Side-chain replacements in an antibody Fv modelled against a DUF6881 protein

The target was a DUF6881 domain-containing protein from Oscillibacter, possibly a single domain of it: MRYYMIQWQPEADDDPVRMYLELSDDGLTAYRRLEMYQNGIYAALEEPAPADLSTLTGEGERMILSASQFNEVWHQTRELPDGLMGLFF

The starting Fv, numbered sequentially along each chain, was: VH: EVQLVESGGGLVQPGGSLRLSCAASEFNPLLDQESWVRQAPGKGLEWVSVIWTEGLTFYADSVKGRFTISRDNSKNTLYLQMNSLRAEDTGVYYCARERFALLAYWGQGTLVTVSS VL: DIQMTQSPSSLSASVGDRVTITCQASQDIKYFLNWYQQKPGKAPKLLIFDASKLHTGVPSRFSASGSGTDFTFTISSLQPEDIATYYCHQKNKYPWTFGQGTRLEIK

The two are predicted to dock like this:
Amino acid sequence: MRYYMIQWQPEADDDPVRMYLELSDDGLTAYRRLEMYQNGIYAALEEPAPADLSTLTGEGERMILSASQFNEVWHQTRELPDGLMGLFF
Amino acid sequence: EVQLVESGGGLVQPGGSLRLSCAASEFNPLLDQESWVRQAPGKGLEWVSVIWTEGLTFYADSVKGRFTISRDNSKNTLYLQMNSLRAEDTGVYYCARERFALLAYWGQGTLVTVSS
Amino acid sequence: DIQMTQSPSSLSASVGDRVTITCQASQDIKYFLNWYQQKPGKAPKLLIFDASKLHTGVPSRFSASGSGTDFTFTISSLQPEDIATYYCHQKNKYPWTFGQGTRLEIK
């Protein structure tokens, strides 16, 4: 598994500021994806889907994460109060 | 417990510059952002700026182009560089740690006075 | 920028009274609004987040409701320690903005 954090300057109010991404080693499958917005909401997707890291990154800043870093973020967003919980895709 | 301590406040003339510091006991760059919020004497709270990890920043319109927020992650220290200071910039400056868009941890503030 | 307008600007009430403060946003902010309490000489304290949810350790006499542009904050039975200024704060989008505050005093 490969883990990334991607961060953007949002252009619209409903654009994410940050995405946390779990990819297969070949980079062709996304397993977990978590988007964060400027209002504190998280949106989570857990269904495997075809992926292209270049397309997912776009004009964003990409950072490599460890598995433990990704899992810490994932775990804490699952324990948020209902008002902070993201939408499933 | 998260502890935030501001420093660097003082008296400065209009047009001058000042740099504020905020030492944080804890900061997780994957979850946390840090903000400056100010309060003029006898007035309300005014959000000033926020920094996200890797230098993504946002500013209130009143300070854009004059103030620069930055962070030294190795020292766990937040900065606010204030240039071209005006009398209306006078106030107590708080640093606050944001997680999930909640400003739950605040310092006690540092006073900035912009006066002749 | 989203403008936040609080009413009233100041309020005097007796111990045990029900106190209501309103906050109006200049545009739809959904439920992305927090309420803060600030006692004299102290940093602000988060009371309520996401329009209606009590922050940990906040007494149950504090409550809030609303969505969109109109929000209400209530103290069901005013206590002497509730003397403070109260602020609403929109977090829907940057730049974040506060209401001008409501100063609450005991008669």

All structures were computed, and every outcome is a prediction from a modelled interface rather than a measurement.

Step 1. The starting design was the first reference, or running best. Replacing P to Y at position 29, W to L at position 52 and A to T at position 101 in VH, with D to T at position 50 in VL, was predicted to be deleterious. VH W52 had packed against target V17, R18 and M36, which leucine only grazed. VH T101 shifted from target N39 to G40 and VL T50 met target L84, apparently without compensating for the lost aromatic surface.

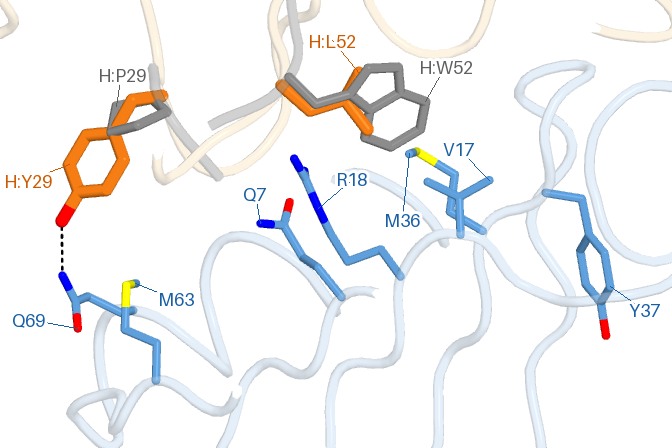
VH W to L at position 52 and P to Y at position 29 near target V17, R18, M36 and Q69, with old side chains gray, new ones orange and target residues blue. Each close-up shows one of several predicted models, with close polar atoms joined by dashes; a bond that most other predictions lack is treated as absent in the text.

Step 2. K to R at position 91 of VL was predicted to be neutral, and the reference stood. Arginine hydrogen-bonded to the backbone of target N39, which lysine had only brushed. However, VH T53 lost its bonds to target Q7 and R18, possibly cancelling the gain.

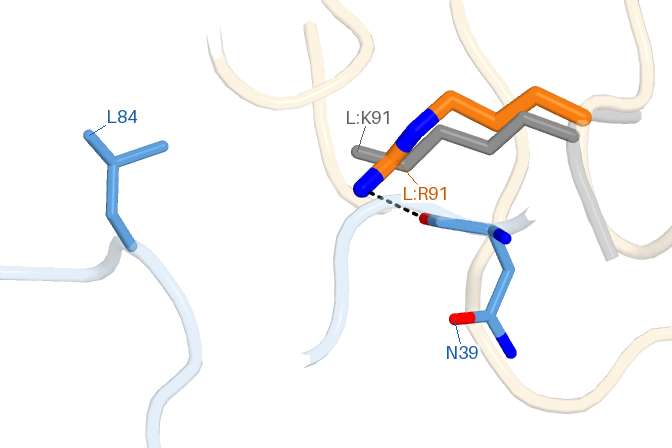
VL K to R at position 91, with target N39 and L84.

Step 3. L to H at position 56 of VH, with Y to L at position 31 of VL, was expected to hurt. Histidine kept leucine's packing on target Q7 and Q9 and added hydrogen bonds to Q7 and the W8 backbone. These gains were apparently insufficient, as VL position 31 lost its faint contact with target I41 and VH N28 its bond to target E72.

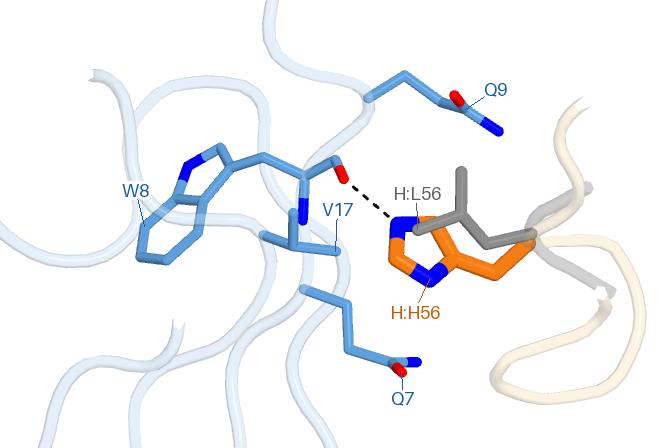
VH L to H at position 56, with target Q7, W8, Q9 and V17.

Step 4. In VH, G to H at position 55 and A to V at position 104 were together predicted to be beneficial, and both entered the reference. Histidine packed against target E61, where glycine had offered no side chain. Position 104 made no stable contact before or after, so histidine was the likelier contributor, although neither replacement was isolated.

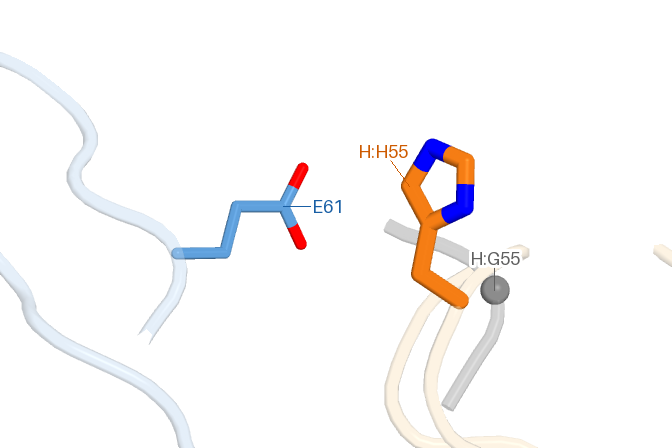
VH G to H at position 55, with target E61.

Step 5. Pairing N to R at position 28 of VH with K to L at position 53 of VL was predicted to be harmful. Arginine turned a marginal contact with target E72 into a salt bridge. Leucine, however, removed a positive charge near target D82, and VH F100 lost its packing on target T77. Either may have outweighed the new bridge.

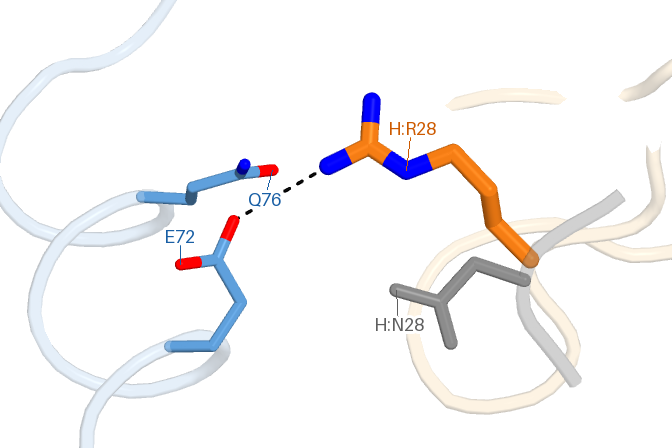
VH N to R at position 28, with target E72 and Q76.

Step 6. In VH, L to F at position 31, W to Q at position 52 and L to Q at position 56 accompanied VL W to N at position 96. The set was predicted to be strongly deleterious, and no reliable complex emerged. VH W52 and L56 had covered the target strands around Q7, V17 and M36, a surface that polar glutamines may have fitted poorly.

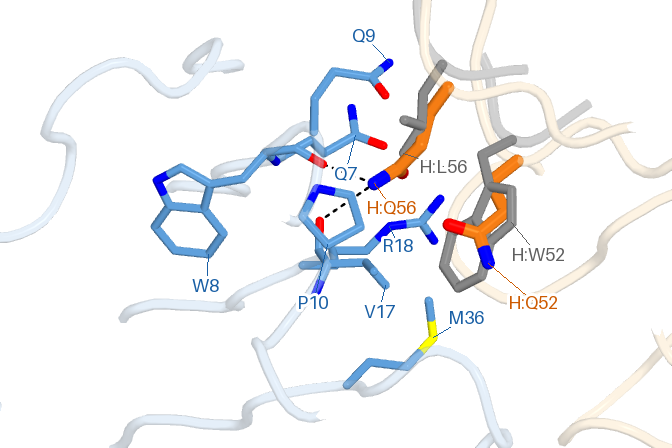
VH L to Q at position 56 and W to Q at position 52, with target Q7, Q9, V17 and M36.

Step 7. R to L at position 99 of VH and D to Q at position 50 of VL were expected to hurt greatly. The variant could not be placed with confidence. VH R99 had only skimmed target Q76, and VL D50 target G83 and L84, so these contacts did not explain the loss.

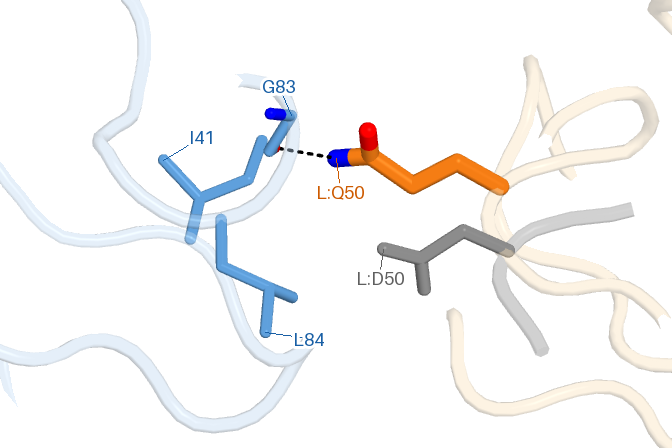
VL D to Q at position 50, with target I41, G83 and L84.

Step 8. W to Y at position 52 of VH, alone, was predicted to be helpful and was carried forward. Tyrosine kept the packing on target V17 and M36 but gave up tryptophan's contacts with R18. The smaller ring may have fitted this hydrophobic patch more comfortably, although no new contact accounted for the gain.

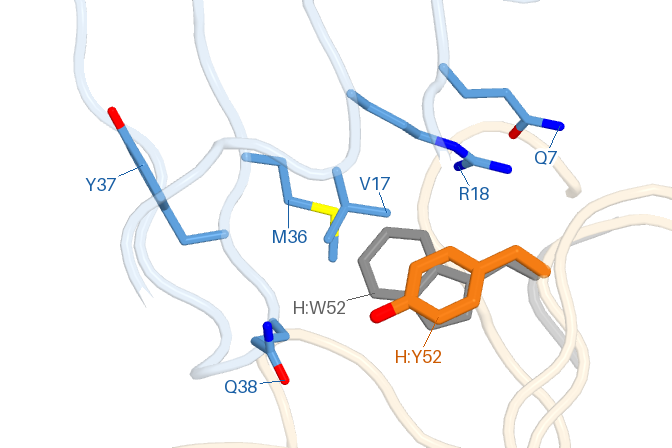
VH W to Y at position 52, with target V17, R18 and M36.

Step 9. VH L to Q at position 30 was combined with VL F to K at position 32, K to L at position 93 and W to Q at position 96. The result was predicted to be very harmful, and its binding position was uncertain. The replacements removed VH L30 from target M5, L65, Q69 and V73, the VL F32 ring from target N39 and I41, and the charge that paired VL K93 with target D13. Their separate costs were unresolved.

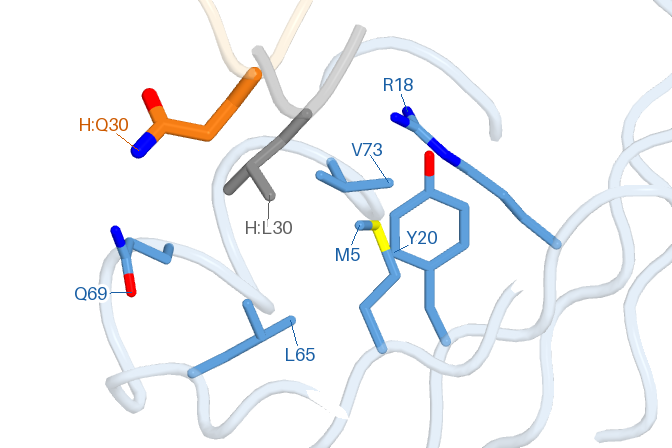
VH L to Q at position 30, overlaid on the earlier design's pose, with target M5, L65, Q69 and V73.

Step 10. Y to T at position 52 and F to Y at position 58, both in VH, were predicted to be highly deleterious. No dependable pose was obtained. Threonine was probably too short to cover target V17 and M36, although the hydroxyl added to the ring that had rested on target P10 could also have interfered.

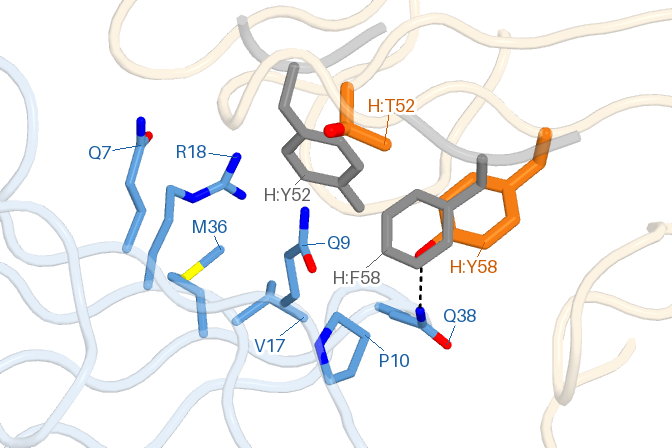
VH Y to T at position 52 and F to Y at position 58, with target P10, V17 and M36.

Step 11. E to D at position 34 of VH was expected to hurt severely. Neither residue contacted the target consistently. The effect was therefore probably indirect, perhaps because the shorter acid gave less support to the binding loops.

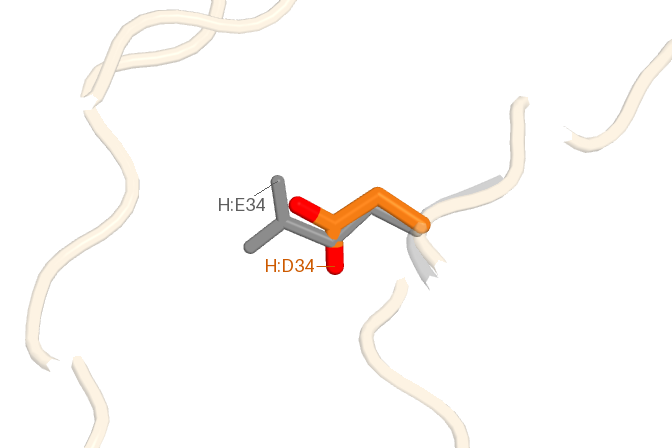
VH E to D at position 34, with no target residue near enough to draw.

Step 12. H to G at position 55 and A to G at position 101, both in VH, were predicted to be harmful. The reversion at position 55 removed the packing on target E61, and VH T53 lost its bond to target Q7. Position 101 remained only loosely near target N39 and G40, which pointed to the missing histidine as the likelier cause.

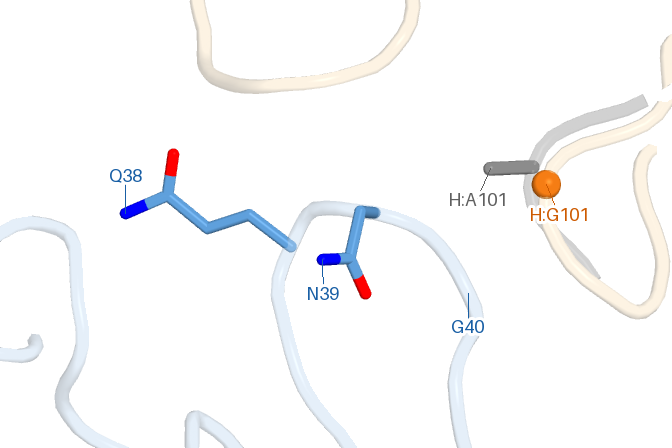
VH A to G at position 101, with target Q38, N39 and G40.

Step 13. A variant with VH L to Q at position 56 and F to W at position 58 was predicted to be deleterious. Glutamine bonded to the target backbone at W8 and V17 but lost leucine's packing on Q9 and V17. Tryptophan took over those two residues and left target P10. As in step 3, extra hydrogen bonds from position 56 brought no net benefit.

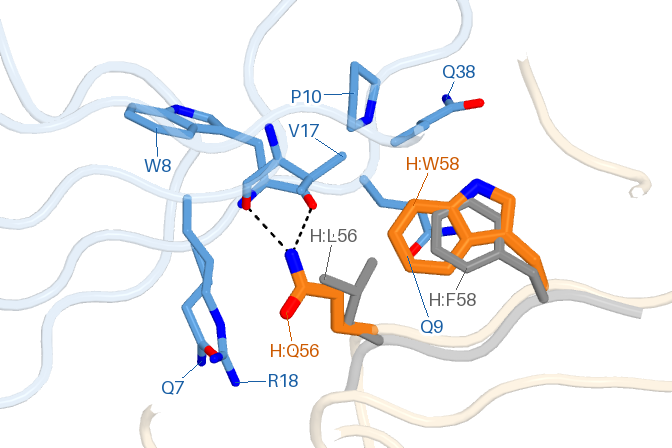
VH L to Q at position 56 and F to W at position 58, with target W8, Q9, P10 and V17.

Step 14. L to P at position 30 with L to F at position 31, both in VH, was predicted to be strongly harmful. Proline retained target L65 and the backbone bond to Y20, but lost M5, Q69, V73 and the backbone bond to R18. Its rigid ring and missing amide hydrogen may have disturbed the loop. Phenylalanine stayed on target V73 and traded Q76 for E72.

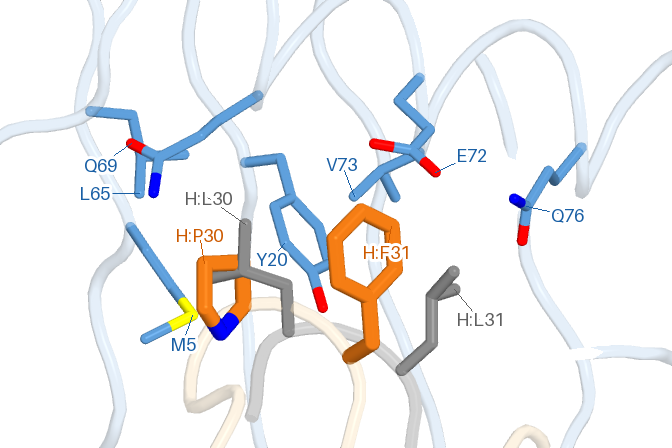
VH L to P at position 30 and L to F at position 31, with target M5, Y20, L65 and V73.

Step 15. VH L to R at position 30, Y to W at position 52 and F to I at position 58, with VL Y to F at position 94, were expected to hurt substantially. The model settled on no trustworthy arrangement. A long, charged arginine plausibly suited target M5, L65 and V73 poorly. The set also undid step 8 and altered the residues facing target P10 and Q38.

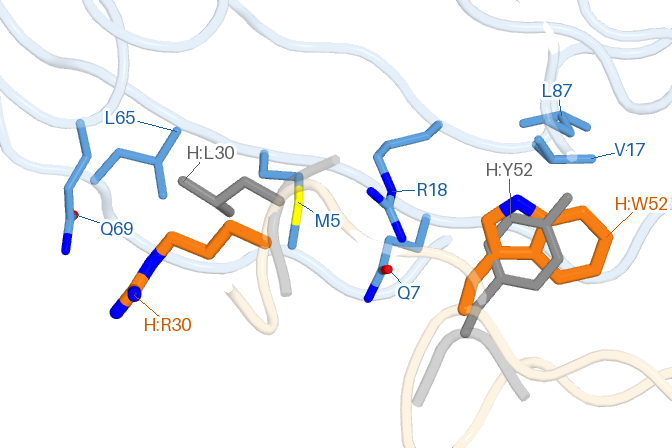
VH L to R at position 30 and Y to W at position 52, with target M5, V17, R18 and L65.

Step 16. In VH, L to T at position 30, T to F at position 53, E to G at position 54 and A to G at position 101 were jointly predicted to be beneficial and were retained. The compact T30 lost target V73 but preserved the packing on M5, L65 and Q69 and the backbone bonds to R18 and Y20. F53 packed on target M63 and bonded to Q7 through its backbone. G54 replaced an acid that had no stable contact, perhaps easing repulsion as VH H55 gained a backbone bond to target E61. G101 again made only glancing contacts. No single replacement could be credited.

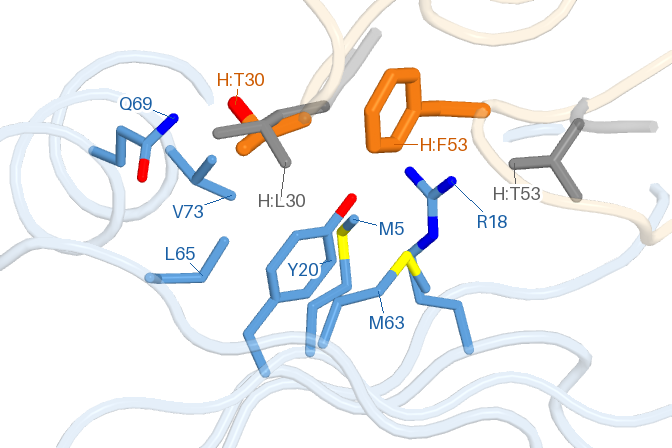
VH L to T at position 30 and T to F at position 53, with target M5, R18, Y20 and M63.

The best design combined steps 4, 8 and 16. It had a confidently modelled interface and was predicted to bind far better than the start: VH: EVQLVESGGGLVQPGGSLRLSCAASEFNPTLDQESWVRQAPGKGLEWVSVIYFGHLTFYADSVKGRFTISRDNSKNTLYLQMNSLRAEDTGVYYCARERFGLLVYWGQGTLVTVSS VL: DIQMTQSPSSLSASVGDRVTITCQASQDIKYFLNWYQQKPGKAPKLLIFDASKLHTGVPSRFSASGSGTDFTFTISSLQPEDIATYYCHQKNKYPWTFGQGTRLEIK

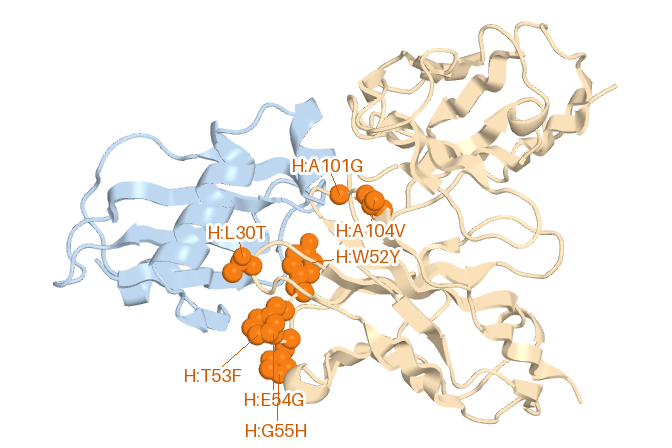
The final complex, with the target pale blue, the binder pale orange and side chains differing from the start as orange spheres.

Against this target, the predictions favored an aromatic residue, preferably tyrosine, at VH position 52 over target V17 and M36. They also favored an uncharged residue, threonine or leucine, at VH position 30 that preserved the backbone bonds to target R18 and Y20. In the best design, VH F53, H55, L56 and F58 covered target M63, E61, Q7 to Q9 and P10, respectively. VH L31 lay against the target helix at V73, F100 against target Y42 and M85, and V104 and Y105 against target F89. VL supplied aromatic F32 and Y94 for target Q38, N39 and I41, and positive K53 and K93 for target D82 and D13.

The clearest change to avoid was shortening VH E34. The predictions also disfavored non-aromatic residues at VH position 52, proline or long polar residues at position 30, polar residues at position 56 and replacement of F58, although these were tested only in combinations. An added hydrogen bond or salt bridge did not by itself ensure better predicted binding.